# Nanobody variants against a Sphingobacterium response regulatory domain

A glutamate projects from a helix of the target, a response regulatory domain-containing protein from Sphingobacterium, with an aspartate and several aliphatic side chains close by. This note follows a nanobody (VHH) modelled at that site. All structures and all changes in binding come from computation, not from measurement.

Target sequence: MKKTIVVCDDDKEILNAFSLVLENHYTIVISVANSLVLTEVLDTMNADILFLDIHMHARNGDMILRDLKSSAKYDKLPVIMMSGHIDGRRISLECGAEGFLAKPFELTDLENYIRRFVYESES

Starting nanobody: QVQLQESGGGLVQPGGSLRLSCAASGFTFSSSYMYWVRQAPEKGLEWVSTISNDGGNTYYKDSVKGRFTVSRDNAKNTLYLQMNSLKPEDAAQYYCAKVDGIIEGGRGIGPDFDYRGQGTQVTVSS

In silico complex, binder last:
Amino acid sequence: MKKTIVVCDDDKEILNAFSLVLENHYTIVISVANSLVLTEVLDTMNADILFLDIHMHARNGDMILRDLKSSAKYDKLPVIMMSGHIDGRRISLECGAEGFLAKPFELTDLENYIRRFVYESES
Amino acid sequence: QVQLQESGGGLVQPGGSLRLSCAASGFTFSSSYMYWVRQAPEKGLEWVSTISNDGGNTYYKDSVKGRFTVSRDNAKNTLYLQMNSLKPEDAAQYYCAKVDGIIEGGRGIGPDFDYRGQGTQVTVSS
């Protein structure tokens, strides 16, 4: 069965990059440009990992992550936060993210998170 | 066609309360996430609250947490927002909103929702 990757970022170029690089025979990529609907998407999709931008126009990713981690439904969902801002790593750790992806990022870093949290953590 | 009609706005003093209602028709209300958003003069649209289709999950903008409560009655196709401890900064036109279905393949919802009503005005005066 294919693995589902959700990416939430209001930058369409980031969303396009995720789709072009990651969608394949084994992987479905769901792109969410409007952070206000992310929880609706997660409730209707069976996500294996979430990549979540911190600074977005509608609702910031750190607030969303705090809501997700307080929910028994989503507290086990691996979340990798993304930011080009200097304090993004600190914010990610404070919110309980499983990892951090600094922008601009290398494809290898992205693939390492997917391998680690989607494929190596299957139980 | 989708229709959303907000009501219950008005003028209150700081610390007062209002209960907004949103009457919904033209779609299966019980299958739809619902949103409250607001717009103050010369400002963009601001998200206030989200409620899941069955009401089991609610989410709030930090500045309204503990003061506002979103709820729904799926038998009456009605969305509610109970607003307590109102502050001058809460004054705005309030809208209920929905999106049209699940997002697939990179599609997203911009700052405007697919559907919203005409709104109801909340004014907080000293």
């Amino acid at each position: 069965m294919k693995k589902t990757i959700v990416v939430c970022d209001d930058d369409k170029e980031i969303l396009n990059a995720f789709s072009l690089v990651l969608e394949n025979h084994y992987t479905i990529v769901i792109s969410v440009a409007n952070s206000l609907v992310l929880t609706e998407v997660l409730d209707t999709m069976n996500a294996d990992i979430l990549f979540l931008d911190i600074h977005m126009h509608a609702r910031n990713g750190d607030m969303i992550l705090r809501d997700l981690k307080s929910s028994a439904k989503y507290d086990k969902l691996p979340v990798i936060m993304m930011s080009g801002h200097i304090d993004g790593r600190r914010i990610s750790l404070e919110c309980g993210a499983e990892g951090f992806l600094a922008k601009p990022f290398e494809l290898t870093d992205l693939e390492n998170y997917i391998r680690r949290f989607v494929y190596e953590s299957e139980s | 066609q989708v229709q959303l009609q907000e009501s219950g706005g008005g003028l209150v003093q700081p610390g007062g309360s209002l209960r907004l209602s949103c009457a919904a028709s033209g779609f299966t209300f019980s299958s739809s996430y619902m949103y409250w958003v607001r717009q103050a003069p010369e400002k963009g649209l601001e998200w206030v609250s989200t409620i899941s289709n069955d009401g089991g999950n609610t989410y709030y903008k930090d500045s309204v947490k503990g003061r506002f409560t979103v709820s729904r009655d799926n038998a009456k196709n009605t969305l509610y927002l109970q607003m307590n401890s109102l502050k001058p900064e809460d004054a705005a036109q309030y809208y209920c909103a929905k999106v049209d279905g699940i997002i697939e393949g990179g599609r997203g919802i911009g700052p405007d929702f697919d559907y919203r009503g005409q709104g109801t005005q909340v004014t907080v005066s000293s």

Each round makes one or more replacements in the incumbent, the best nanobody so far, and compares the variant with it.

## CDR2 and CDR3 at the helix and strand

Round 1 makes N53R/G108V, in CDR2 and CDR3, where neither original residue holds a steady contact. The variant is predicted to bind better and becomes the incumbent. R53 forms a salt bridge with target D43 and a hydrogen bond to T44. V108 lies against target S31 and V32, pairing backbone to backbone with S31. Charge pairing and strand contact are both plausible contributors, but the round cannot separate them.

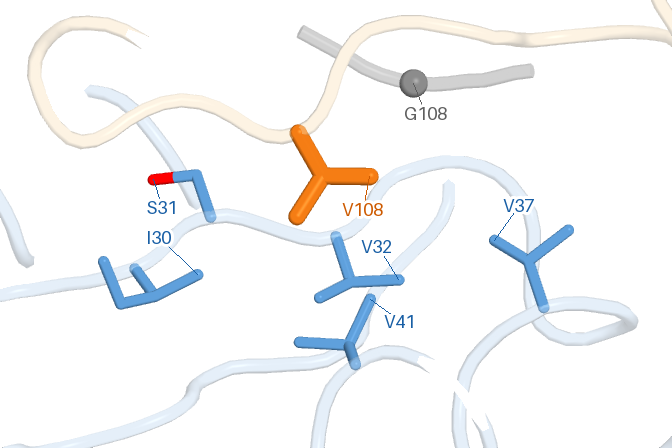
G108V near target S31 and V32, with the old binder laid onto the new pose, the old side chain gray, the new one orange and target residues blue. Only one of the repeated predictions is pictured each time, with dashes for its possible hydrogen bonds; some don't hold up in repeat predictions, and the text doesn't count them.

## Aromatic residues and their neighbours

Round 2 tries Y33L in CDR1, where the tyrosine rests against target T39, E40 and D43 and hydrogen-bonds to D43. Computed binding goes down sharply. The variant has no reliable pose, perhaps because leucine supplies neither a flat ring nor a hydroxyl.

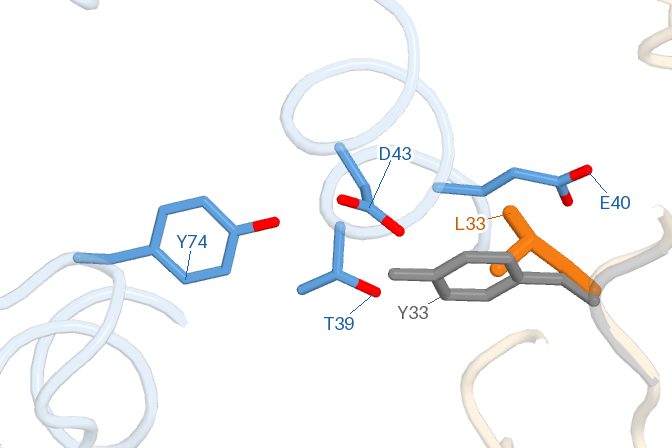
Y33L laid onto the earlier design's pose, beside target T39, E40 and D43.

In round 3, F113V replaces a CDR3 ring that contacts target L36. The result is a large predicted loss. No convincing complex emerges, and valine is probably too short to cover that leucine.

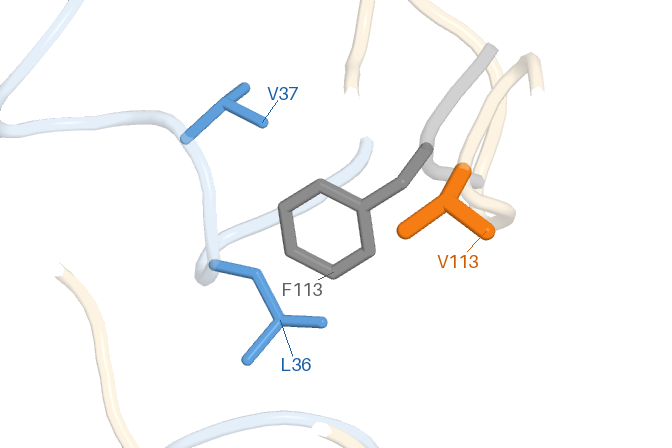
F113V with target L36 and V37.

Round 4 combines Y59T/I103V. In CDR2, Y59 contacts target T39 and D67, while in CDR3, I103 contacts target V41 and M45. Predicted binding is about the same, so the incumbent stays. T59 has no steady partner, V103 only grazes target I30, and binder D62 loses target M63. Binder I109, however, gains a backbone hydrogen bond with target N34, which may offset those losses.

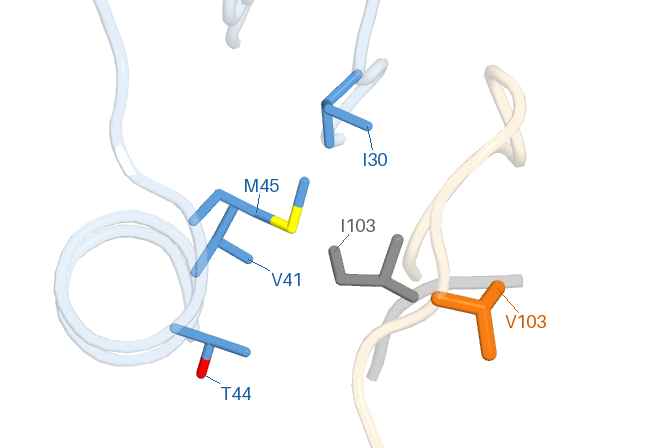
I103V among target I30, V41 and M45.

Round 5 introduces Y35V in CDR1, at a tyrosine that touches target V37 and hydrogen-bonds to E40. The variant is predicted to bind far more weakly. It cannot be placed with confidence, plausibly because a short, nonpolar side chain leaves the carboxylate without its donor.

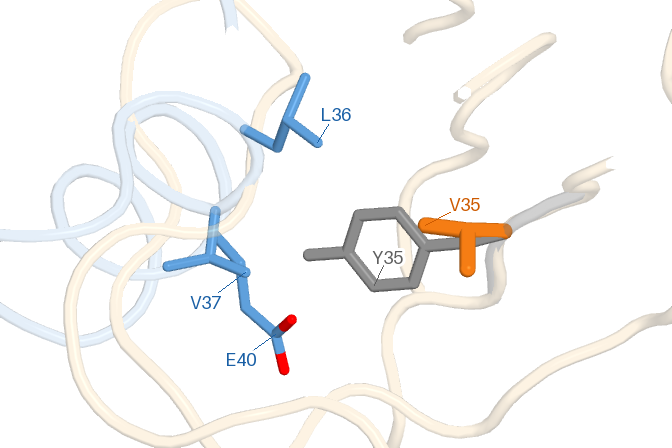
Y35V laid onto the earlier design's pose, near target L36, V37 and E40.

## CDR3 beside target N34

In round 6, G110A adds a methyl group to a glycine that just brushes target N34. The modelled interaction gets stronger, and the replacement is carried forward. A110 itself makes no steady contact, but hydrogen bonds appear from binder N57 to target S71 and from binder R107 to target N16. Alanine restricts the backbone more than glycine does, so it may act indirectly by settling the loop.

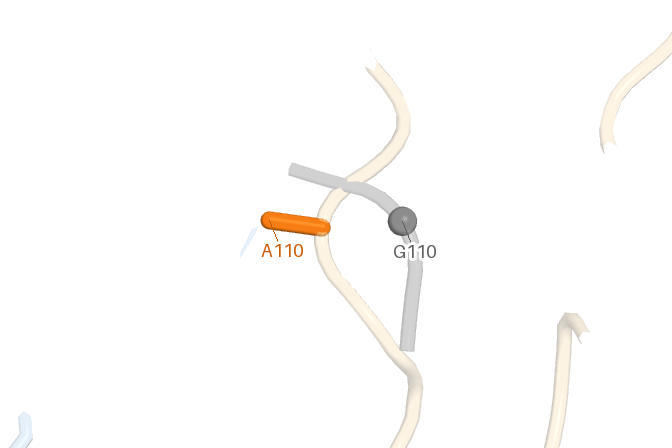
G110A, with no target residue close enough to be drawn.

## CDR1 at the acidic helix face

Round 7 tests Y33N, replacing the ring that lies on target T39, E40 and D43 and the hydroxyl that bonds to D43. A large predicted loss follows, with no dependable pose. Asparagine can donate hydrogen bonds, but probably lacks the reach and surface of tyrosine.

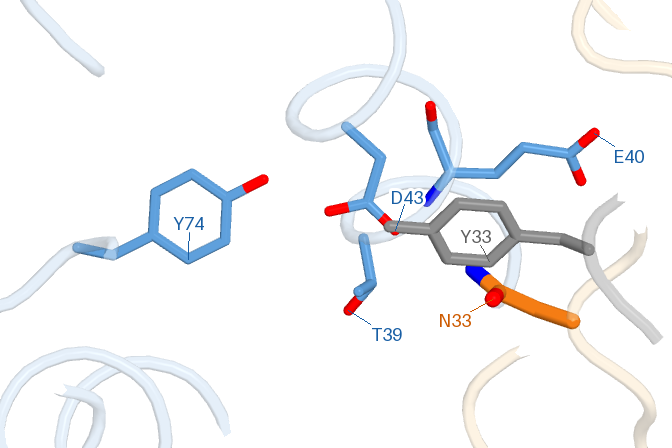
Y33N beside target T39, E40 and D43.

Round 8, Y33F, removes only the hydroxyl that bonds to target D43. This variant is predicted to bind far worse. F33 still lies against target T39, E40 and D43, but the hydrogen bond is gone, as is the one between binder R107 and target N16. The ring alone appears insufficient, perhaps because it covers acidic groups without giving them a polar partner.

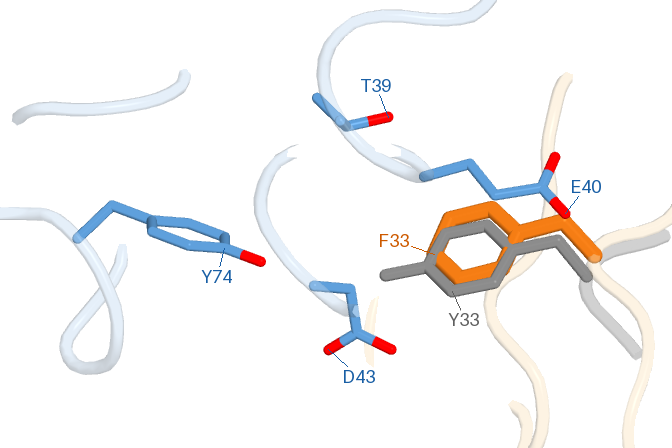
Y33F with target T39, E40, D43 and Y74.

In round 9, Y33S puts a small hydroxyl-bearing residue in place of the same tyrosine on target T39, E40 and D43. The modelled interaction gets much weaker, and the pose is uncertain. A hydroxyl so near the backbone presumably cannot stand in for one at the tip of a ring.

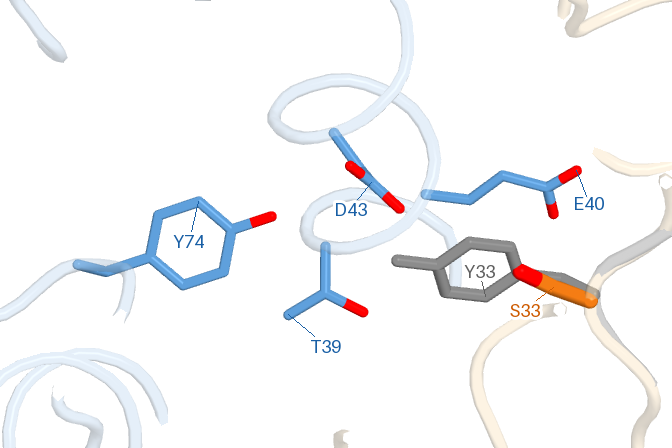
Y33S laid onto the earlier design's pose, near target T39, E40 and D43.

## Along the CDR3 loop

Round 10 makes P111N at a proline resting on target N34. Computed binding is essentially unchanged, and the incumbent stays. N111 makes only glancing contact with target A33 and N34, and binder R107 loses its bond to target N16. Neither the proline ring nor that bond seems essential.

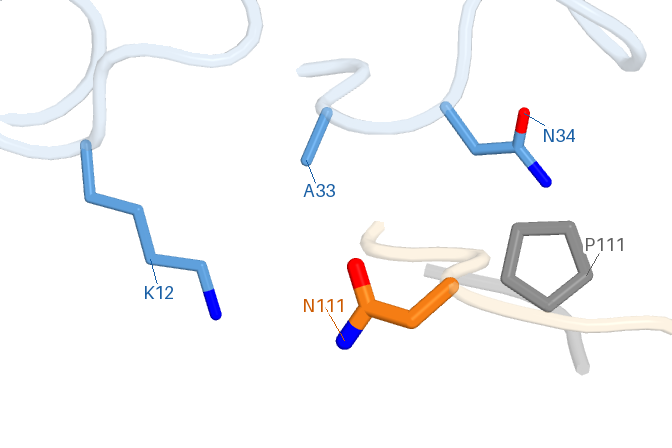
P111N near target K12, A33 and N34, with the old binder laid onto the new pose.

Round 11 tries V108T, where valine contacts target S31, V32 and V41 and pairs with the S31 backbone. The variant is predicted to bind about equally well and is not kept. T108 retains the pairing and the V32 contact, loses V41, and adds a hydrogen bond to the S31 backbone. Binder I103 picks up target V41, and binder R107 meets target S31. Threonine's similar branched shape may explain the even trade.

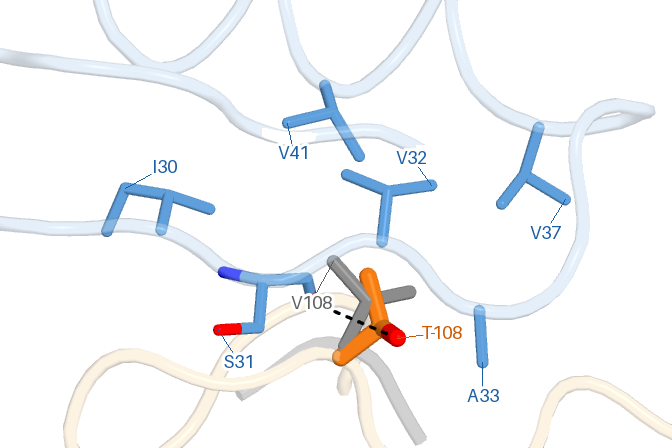
V108T alongside target S31, V32 and V41.

In round 12, D100N neutralizes a residue with no steady target contact. There is no clear predicted gain or loss, so D100 stays. N100 also lacks a partner. Binder V99 gains contact with target V37, while binder N57 and R107 lose their bonds to target S71 and N16. The charge here appears to matter little.

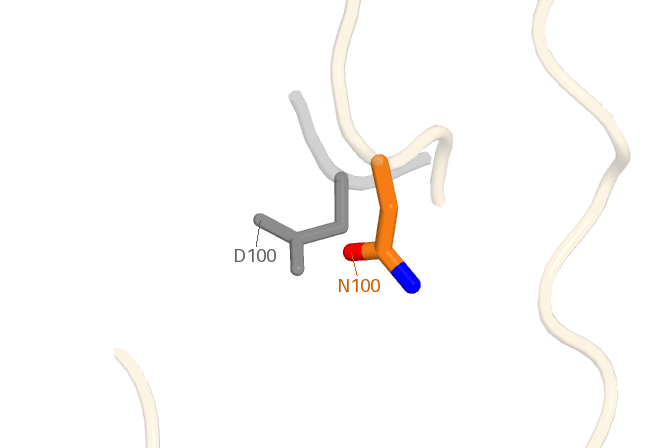
D100N, with no target residue near enough to be shown.

## The surface from target L36 to D43

Round 13 introduces T50M in CDR2, where threonine lightly touches target L36 and T39. Computed binding goes down steeply. No trustworthy pose is available to explain this, though the longer methionine may crowd a space that threonine just fits.

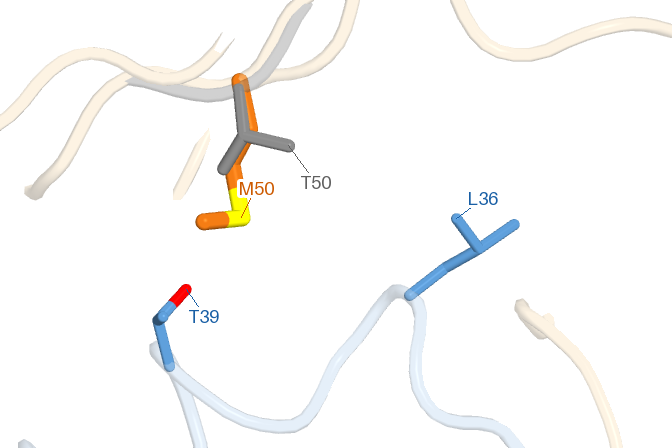
T50M laid onto the earlier design's pose, beside target L36 and T39.

Round 14 makes G101L at a CDR3 glycine without a steady contact. The variant is predicted to bind more tightly and becomes the incumbent. L101 nestles against target V37, E40 and V41, and binder V99 and A110 also gain contact with V37. Leucine likely fills vacant space over the valines and the aliphatic part of the glutamate.

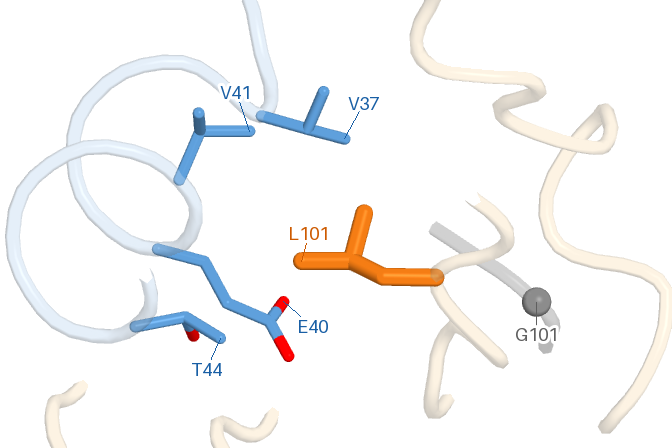
G101L with target V37, E40 and V41.

Round 15 combines Y33N/L101V. Y33 lies on target T39, E40 and D43 and bonds to D43, while L101 contacts target V37, E40 and V41. The predicted loss is large. N33 hydrogen-bonds to target E40 and D43 but lacks the ring's packing, and V101 reaches only E40. Binder R53 loses its bond to target T44, and binder A110 its contact with V37, although binder K65 no longer sits near the like-charged target R59. Y33N alone does poorly in round 7, so the share due to L101V is unclear.

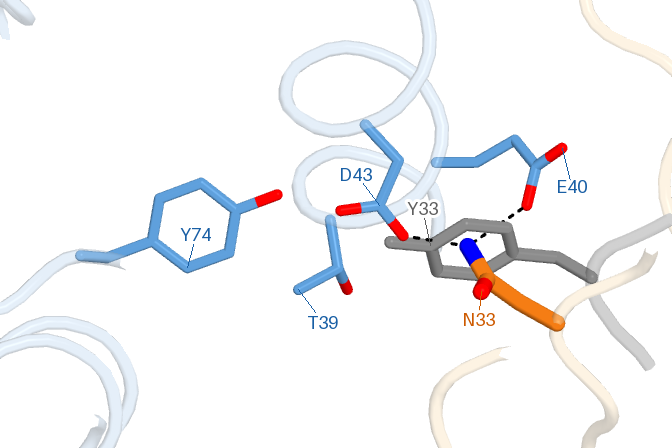
Y33N from the double replacement, near target T39, E40 and D43.

## The whole interface

The best design is that of round 14, carrying N53R/G101L/G108V/G110A. It is predicted to bind far better than the starting nanobody, and its interface is modelled with confidence.

Final nanobody: QVQLQESGGGLVQPGGSLRLSCAASGFTFSSSYMYWVRQAPEKGLEWVSTISRDGGNTYYKDSVKGRFTVSRDNAKNTLYLQMNSLKPEDAAQYYCAKVDLIIEGGRVIAPDFDYRGQGTQVTVSS

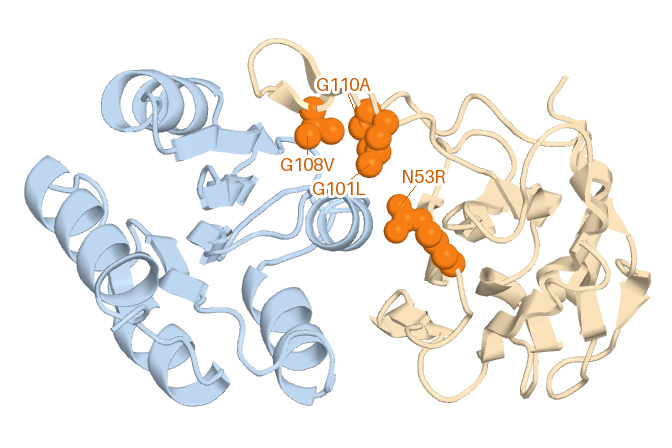
The final complex, with the target pale blue, the binder pale orange and the side chains that differ from the start as orange spheres.

At the target's acidic helix face, the predictions favor tyrosines at binder positions 33 and 35, hydrogen-bonded to target D43 and E40 respectively. Position 33 appears to need both ring and hydroxyl. On the neighbouring hydrophobic surface, they favor phenylalanine at 113 over target L36 and leucine at 101 over target V37 and V41, with alanine rather than glycine at 110. Arginine at 53, facing target D43, is favored jointly with a branched residue at 108, where valine or threonine pairs with the target strand at S31.

Binder positions 100 and 111, and 59 and 103 changed together, tolerate the replacements tried. The predictions argue against lengthening binder T50 to methionine, removing the Y33 hydroxyl, or exchanging the rings at 33, 35 and 113 for smaller side chains.